The target is the Fe-only nitrogenase accessory protein AnfO from Pectinatus.

Target sequence: MKIAALINNCGRTISMNESGLLLLYERQKDEQWIKIQQQKYSLENIIDAEQIRKSLKEHIRILSDCHNLLVKDGRTIYRMLFENAGYHIWRFDGPAKMVFEKIAEYDYLYHKKSKEIKIKAMTNYQPLEKDTGYYYMDIRKIMSDKGIHSSAVLMPFLKSGNFKTLELDCNHMPRWFNDILGPLHLKIQDQYTDSGILKIFITKSPARQNK

Starting binder sequence: MSDYEKFFSEEDMKIVREIADLSGGKYSAEEIIEIIVEAYENGIIKDISKSLRYLYEAFKERAAER

Predicted complex (target, then binder):
Amino acid sequence: MKIAALINNCGRTISMNESGLLLLYERQKDEQWIKIQQQKYSLENIIDAEQIRKSLKEHIRILSDCHNLLVKDGRTIYRMLFENAGYHIWRFDGPAKMVFEKIAEYDYLYHKKSKEIKIKAMTNYQPLEKDTGYYYMDIRKIMSDKGIHSSAVLMPFLKSGNFKTLELDCNHMPRWFNDILGPLHLKIQDQYTDSGILKIFITKSPARQNK
Amino acid sequence: MSDYEKFFSEEDMKIVREIADLSGGKYSAEEIIEIIVEAYENGIIKDISKSLRYLYEAFKERAAER
Repeated sequence: MKIAALINNCGRTISMNESGLLLLYERQKDEQWIKIQQQKYSLENIIDAEQIRKSLKEHIRILSDCHNLLVKDGRTIYRMLFENAGYHIWRFDGPAKMVFEKIAEYDYLYHKKSKEIKIKAMTNYQPLEKDTGYYYMDIRKIMSDKGIHSSAVLMPFLKSGNFKTLELDCNHMPRWFNDILGPLHLKIQDQYTDSGILKIFITKSPARQNK
Repeated sequence: MSDYEKFFSEEDMKIVREIADLSGGKYSAEEIIEIIVEAYENGIIKDISKSLRYLYEAFKERAAER
């Protein structure tokens, strides 16, 4: 379990807008935290977006398997970029180590809950074969269940490619379809039923077309 | 009209809305505008349109991973 922190020489958190140190800590089996990496953190006056990108990518690259960043504060473009890169930003003004166990507790519970959601999705929600290669699923129940995202249920099935047709009953078009179906060579057709249900039919795209 | 429009062209505002959409609702257009204006006024960025285009590419790259 790792935590990154922006600190000064006294071990207190600093703002994302200040210069100081970016430290990487790892929790040991005896629950002690040791510093495993250190680098200078400096965000000099940045004239354009390429300089922001380069500076930020350098810091993120060094922290590649850490998803927790502890800072004093920061309402900057850097917060957006760190959060977009998948970091959880913790805000605390004081000695950084004071909150490490709280962050570790949250991280453990978050990963445990994520595993439980994946297991629940795999166990309780699967497409049903109605005919050879023809699958059906009603995802309206999943769309209403705040603990389960439709992509967690459908993505393994769609990636497997072990179907000719998947028919879905939906409340709305899942937004993540736009990002995934093209790369998987899948196409969709949709229609509303007389009762107002959105039906989506997913099939494989032709492997090749002459243009 | 709001004060933020003096910093953003119509093309810039289209990019702001695209970033908001790509964020999956994590950031509203208004929040993105506030963050960019604050960064510009504090001298962290010098060119709003360039910074928006970089953010747009970063958010597109992340969305494609999902």

All structures and changes in binding described here are computed predictions, not measurements.

## Variant 1: positions 35 and 59

The binder mutations I35->L and F59->L alter two hydrophobic residues. I35, in helix 2, packs against target I77 and M80, and F59, in helix 3, against target M80 and N84. The variant ranks worse than the starting design, which remains the parent. No reliable pose emerges. Leucine preserves hydrophobicity but changes shape, so the fit around target M80 may be specific, although either mutation could be responsible.

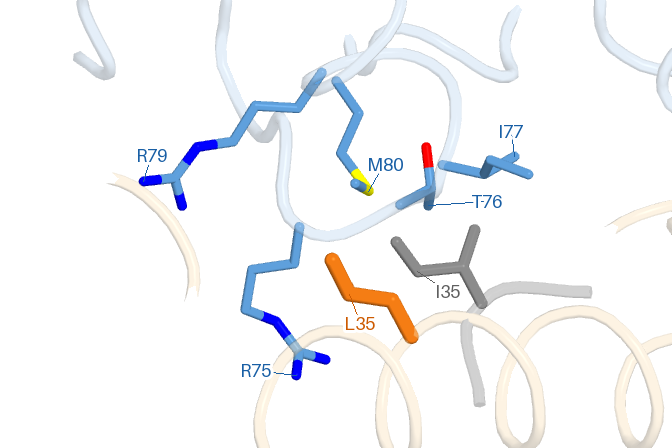
Binder I35->L near target T76, I77 and M80, with the old side chain gray, the new one orange and target residues blue. In every panel, a dashed line is a polar contact in that particular model; a bond that most other predictions lack is treated as absent in the text.

## Variant 2: positions 51, 54 and 63

S51->G, Y54->H and A63->S all lie in binder helix 3. Y54 rests on target A49, while S51 and A63 only graze target A49 and D179, respectively. Predicted binding is essentially unchanged, and the parent is kept. H54 contacts target A49 and E50, and the pose shifts. The binder gains hydrogen bonds to target R75 and T76 but loses the salt bridge from its K50 to target D48. These and accompanying packing changes may cancel out.

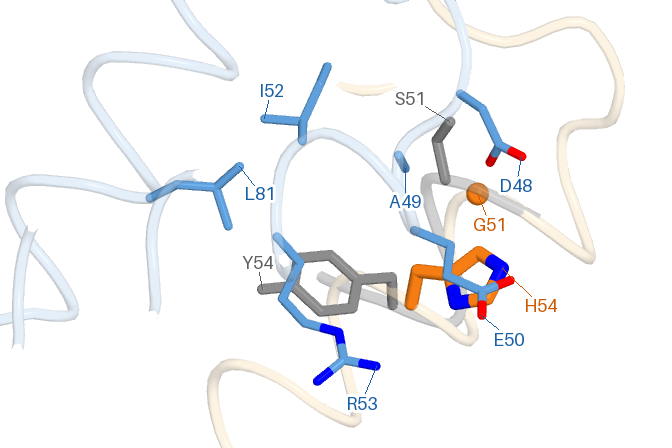
Binder Y54->H and S51->G near target A49, E50 and R53.

## Variant 3: positions 38, 45 and 58

This variant combines E38->Q in helix 2, I45->Q in the following loop and A58->D in helix 3. Binder E38 and I45 lightly touch target R75 and I52, respectively, and the A58 backbone hydrogen-bonds to target N84. Predicted binding is weaker, so the mutations are dropped. The complex cannot be modelled with confidence. Polar groups at 45 and 58 might be poorly accommodated near hydrophobic target residues, but the cause is unresolved.

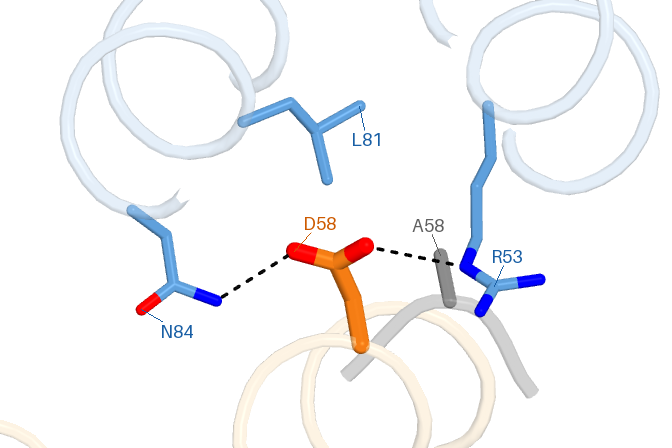
Binder A58->D beside target R53, L81 and N84.

## Variant 4: positions 14, 46 and 64

The mutations are K14->R in helix 1, K46->R in the loop and A64->E in helix 3. Of the original residues, only K46 has a steady contact, a hydrogen bond between its backbone and that of target I47. The predicted effect is positive, and this variant becomes the parent.

R46 keeps that bond and also packs on target I47, E64 lies against target H172 and R175, and R14 makes no lasting contact. Binder I32 now meets target M80, and binder I36 and A39 meet target I77, from which L55 withdraws. Broader packing plausibly explains the gain, though no mutation can be singled out.

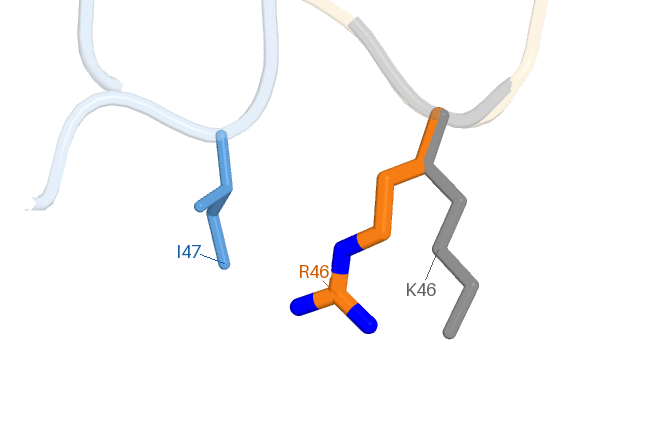
Binder K46->R next to target I47, with the old binder superimposed on the new pose.

## Variant 5: position 44

I44->Q replaces a binder loop residue that, in the current parent, only brushes target N17, I46, I47, D48 and I52. Predicted binding is stronger, and Q44 is carried forward. The glutamine makes just glancing contact with target I46 and I47. Binder Y54 gains packing on target R53, while A58 loses it, and salt bridges to target D48 and R53 disappear. The contacts do not explain the gain; a polar side chain may simply suit a loosely packed position.

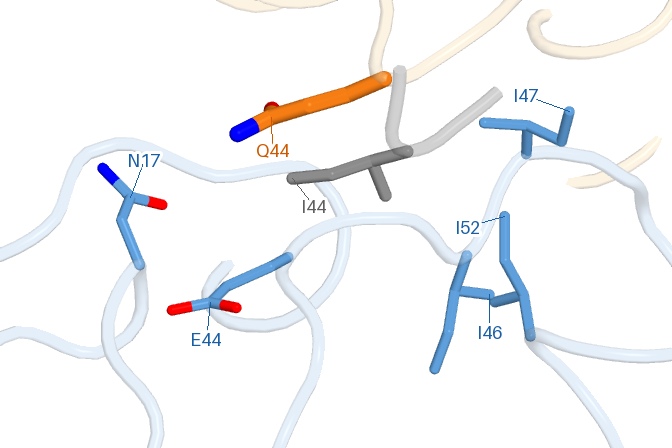
Binder I44->Q near target N17, I46 and I47.

## Variant 6: positions 36 and 51

I36->V shortens a helix 2 residue that packs on target I77, and S51->I enlarges a helix 3 residue with no steady target contact in this parent. The variant ranks better and replaces the parent. I51 packs against target A49 and I77, whereas V36 only skims I77 and binder I32 leaves target M80. Burying isoleucine against two nonpolar residues probably outweighs these losses, although the pair is not tested separately.

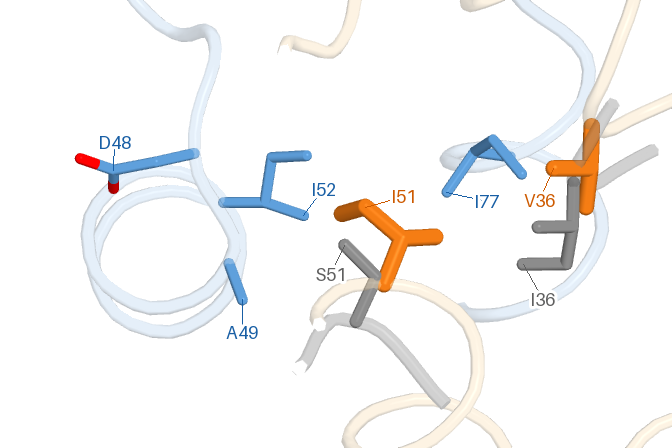
Binder S51->I and I36->V near target A49, I52 and I77.

## Variant 7: positions 26 and 43

K26->I and G43->Y both fall in binder loops. K26 lies against target E83, and G43 makes marginal contact with target I47. Predicted binding is greatly reduced, and the parent stands. The prediction yields no dependable complex. Isoleucine removes a positive charge beside an acidic residue, and tyrosine may crowd the interface or disfavor a turn that glycine permits. Either could account for the loss.

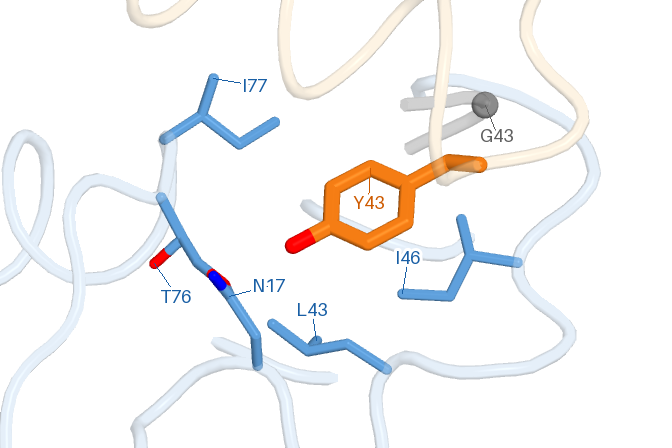
Binder G43->Y near target N17, I46 and I77.

## Variant 8: position 62

R62->A truncates a helix 3 arginine that packs on target N84 and hydrogen-bonds to its backbone. The variant ranks about level with the parent, so R62 stays. Alanine retains only a faint contact with target N84. The arginine's interactions therefore seem to contribute little, perhaps because water competes for hydrogen bonds at the interface edge.

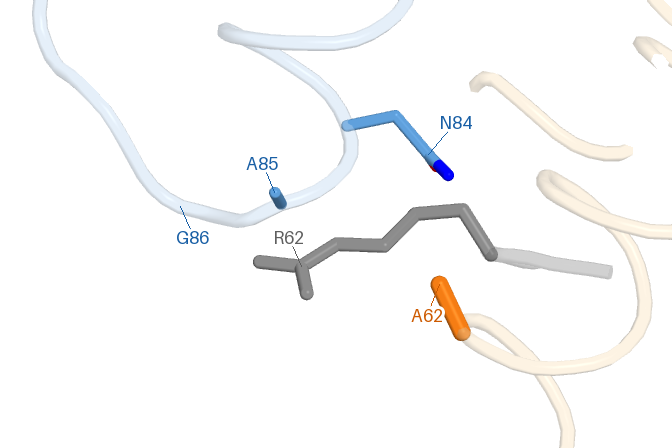
Binder R62->A beside target N84, A85 and G86.

## Variant 9: position 51

I51->N puts a polar side chain of similar size where binder isoleucine packs on target A49 and I77. The predicted effect is negative, and I51 is retained. N51 still contacts target A49 but not I77, and a new salt bridge between binder E38 and target R75 does not compensate. This single mutation suggests that hydrophobic contact with I77 matters here, and supports a role for I51 in variant 6.

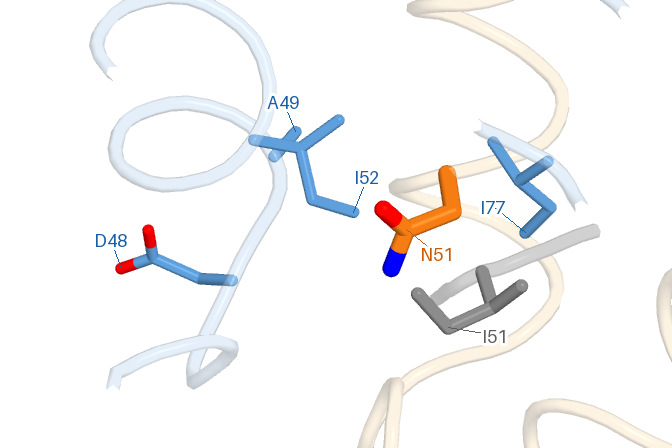
Binder I51->N near target A49, I52 and I77.

## Variant 10: positions 51 and 59

I51->Y and F59->I change two hydrophobic contacts on binder helix 3, the first with target A49 and I77, the second with target M80 and N84. Predicted binding is much weaker, and neither mutation is kept. No trustworthy binding mode is found. Tyrosine may be too bulky for the space at 51, and isoleucine may fail to replace the flat ring at 59; their effects cannot be separated.

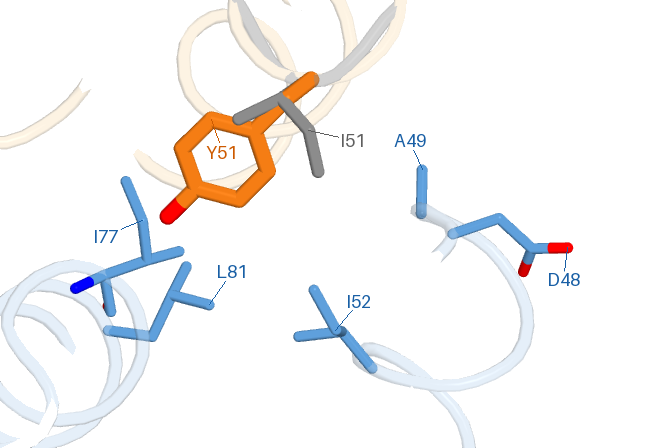
Binder I51->Y near target A49, I52 and I77, with the variant superimposed on the parent's pose.

## Variant 11: positions 44 and 46

Q44->L and R46->V make the binder loop more hydrophobic. Q44 grazes target N17, I46 and I47, while R46 packs on target I47 and shares a backbone hydrogen bond with it. The variant ranks far worse and is discarded. L44 packs on target L43 and Y78, but V46 loses the hydrogen bond and scarcely reaches I47. A weakened hold on I47 may be responsible, or a hydrophobic residue at 44 may be unfavorable, as variant 5 suggests.

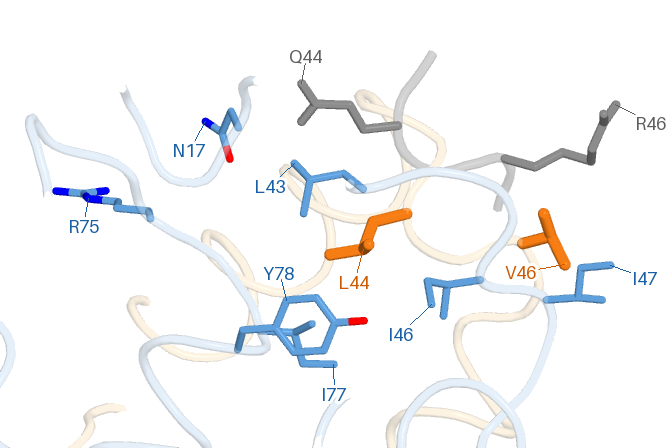
Binder Q44->L and R46->V near target L43, I47 and Y78.

## Variant 12: positions 45, 58 and 59

I45->W, A58->N and F59->L are introduced together. Binder I45 packs on target I77, the A58 backbone bonds to target N84, and F59 covers target M80 and N84. Predicted binding is sharply reduced, leaving the parent in place. The pose is too uncertain to assign contacts. Tryptophan may overfill the space beside I77. Every variant replacing F59 also ranks worse, which suggests the ring matters, though each carries other mutations.

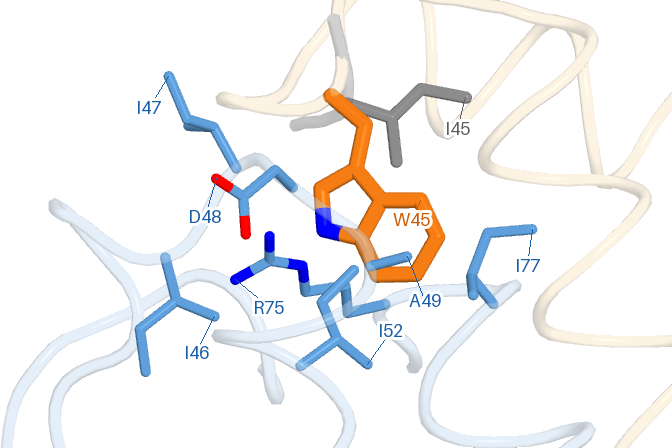
Binder I45->W near target I47, I52 and I77, with the variant overlaid on the parent's pose.

## Variant 13: positions 1 and 31

M1->S changes the binder's N-terminus, and E31->D shortens an acidic side chain in helix 2. Neither original residue touches the target consistently. Predicted binding is improved, and both mutations enter the parent. D31 packs against target R75 and forms a salt bridge with it, while S1 remains uninvolved. The shorter side chain probably positions its charge better, though an indirect effect of S1 is not excluded. The backbone bond from binder R46 to target I47 is lost, so it appears dispensable here.

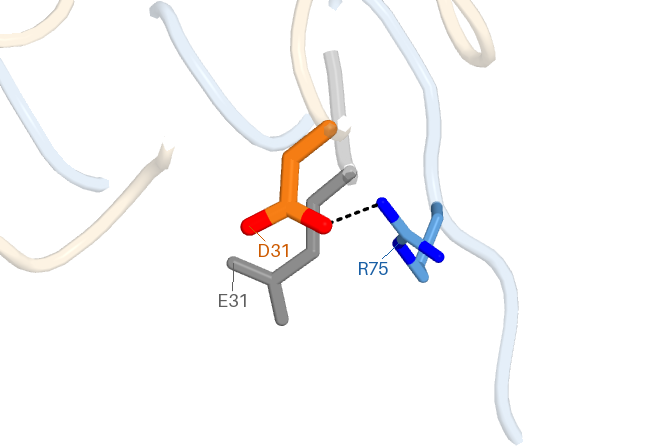
Binder E31->D beside target R75.

## Variant 14: positions 35, 62 and 66

This variant carries I35->D, R62->A and R66->D. Binder I35 packs against target R75, T76, I77 and M80, R62 engages target N84, and the terminal R66 rests on target K146. The predicted effect is strongly negative, and the parent is retained.

D35 forms a salt bridge with target R75 and hydrogen bonds to the T76 and I77 backbone, but no longer packs on I77 or M80. Binder D31 and E34 lose their salt bridges to R75. A62 hardly touches N84, and D66 hydrogen-bonds to target S150, H172 and R175. Since R62->A alone is neutral, the likeliest cause is the charge at 35, whose new polar bonds apparently cannot replace hydrophobic packing, though D66 may contribute.

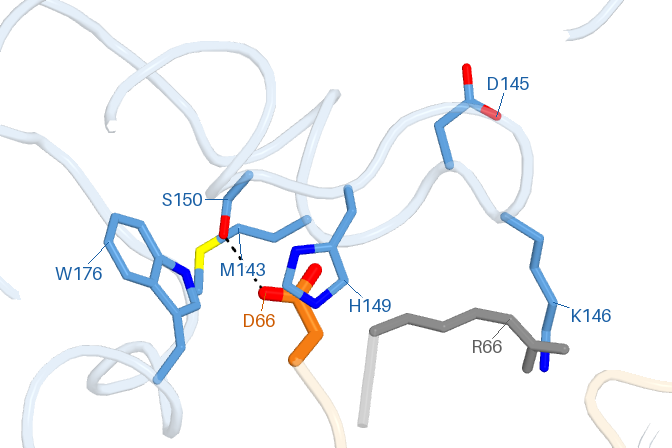
Binder R66->D near target K146, H149 and S150.

## Variant 15: positions 54, 58, 61 and 65

Y54->L, A58->E, E61->A and E65->A all lie in binder helix 3. Y54 packs on target A49, I52, R53 and L81. The backbones of A58 and E65 hydrogen-bond to target N84 and H149, respectively, and E61 has no stable contact. Predicted binding is stronger, and all four mutations are adopted.

L54 keeps the tyrosine's contacts except L81. E58 now packs on L81, preserves the backbone bond to N84 and forms a salt bridge with target R53, as does binder E57. Binder I51 and L55 gain packing on target I77 and M80, respectively, and neither new alanine holds a contact. Glutamate may be long enough to cover L81 while reaching R53, unlike the aspartate and asparagine tried at 58, but none of these is tested alone.

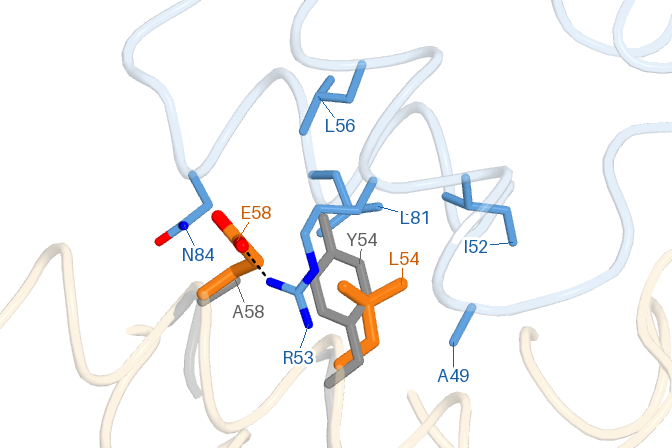
Binder Y54->L and A58->E near target I52, R53 and L81.

## Final design

Variant 15 is the best design overall. It accumulates the mutations of variants 4, 5, 6, 13 and 15, ranks far better than the starting design and has a confidently predicted interface.

Final binder sequence: SSDYEKFFSEEDMRIVREIADLSGGKYSAEDIIEIVVEAYENGQIRDISKILRLLYEEFKARAEAR

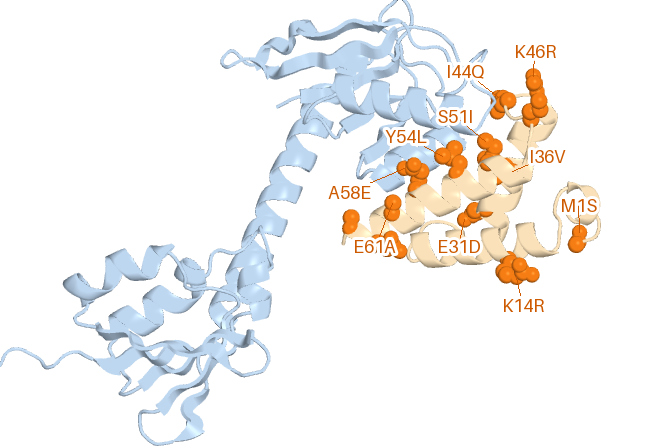
The final complex, with the target pale blue, the binder pale orange and side chains that differ from the start as orange spheres.

## What the predictions favor

The predictions favor a closely fitted hydrophobic face over target A49, I52, I77, M80 and L81. Medium-sized aliphatic residues at binder positions 35, 36, 45, 51, 54 and 55 supply most of it, with Y27 and F59 covering M80. Isoleucine at 51 has the most direct support.

Around this face, the preferred design places acidic residues at binder 31 and 34 against target R75, and at 57 and 58 against target R53. Binder K26 and Y27 meet target E83. In the loop, polar glutamine is favored at 44, and R46 packs on target I47. Binder R62 contacts target N84 but is replaceable by alanine.

The clearest change to avoid is polar asparagine at binder 51. Variants with several mutations also argue, less directly, against a charge at 35, large aromatics at 43, 45 or 51, replacement of F59, and hydrophobic substitutions at 26, 44 or 46. Added polar contacts appear most useful when they leave the hydrophobic packing intact.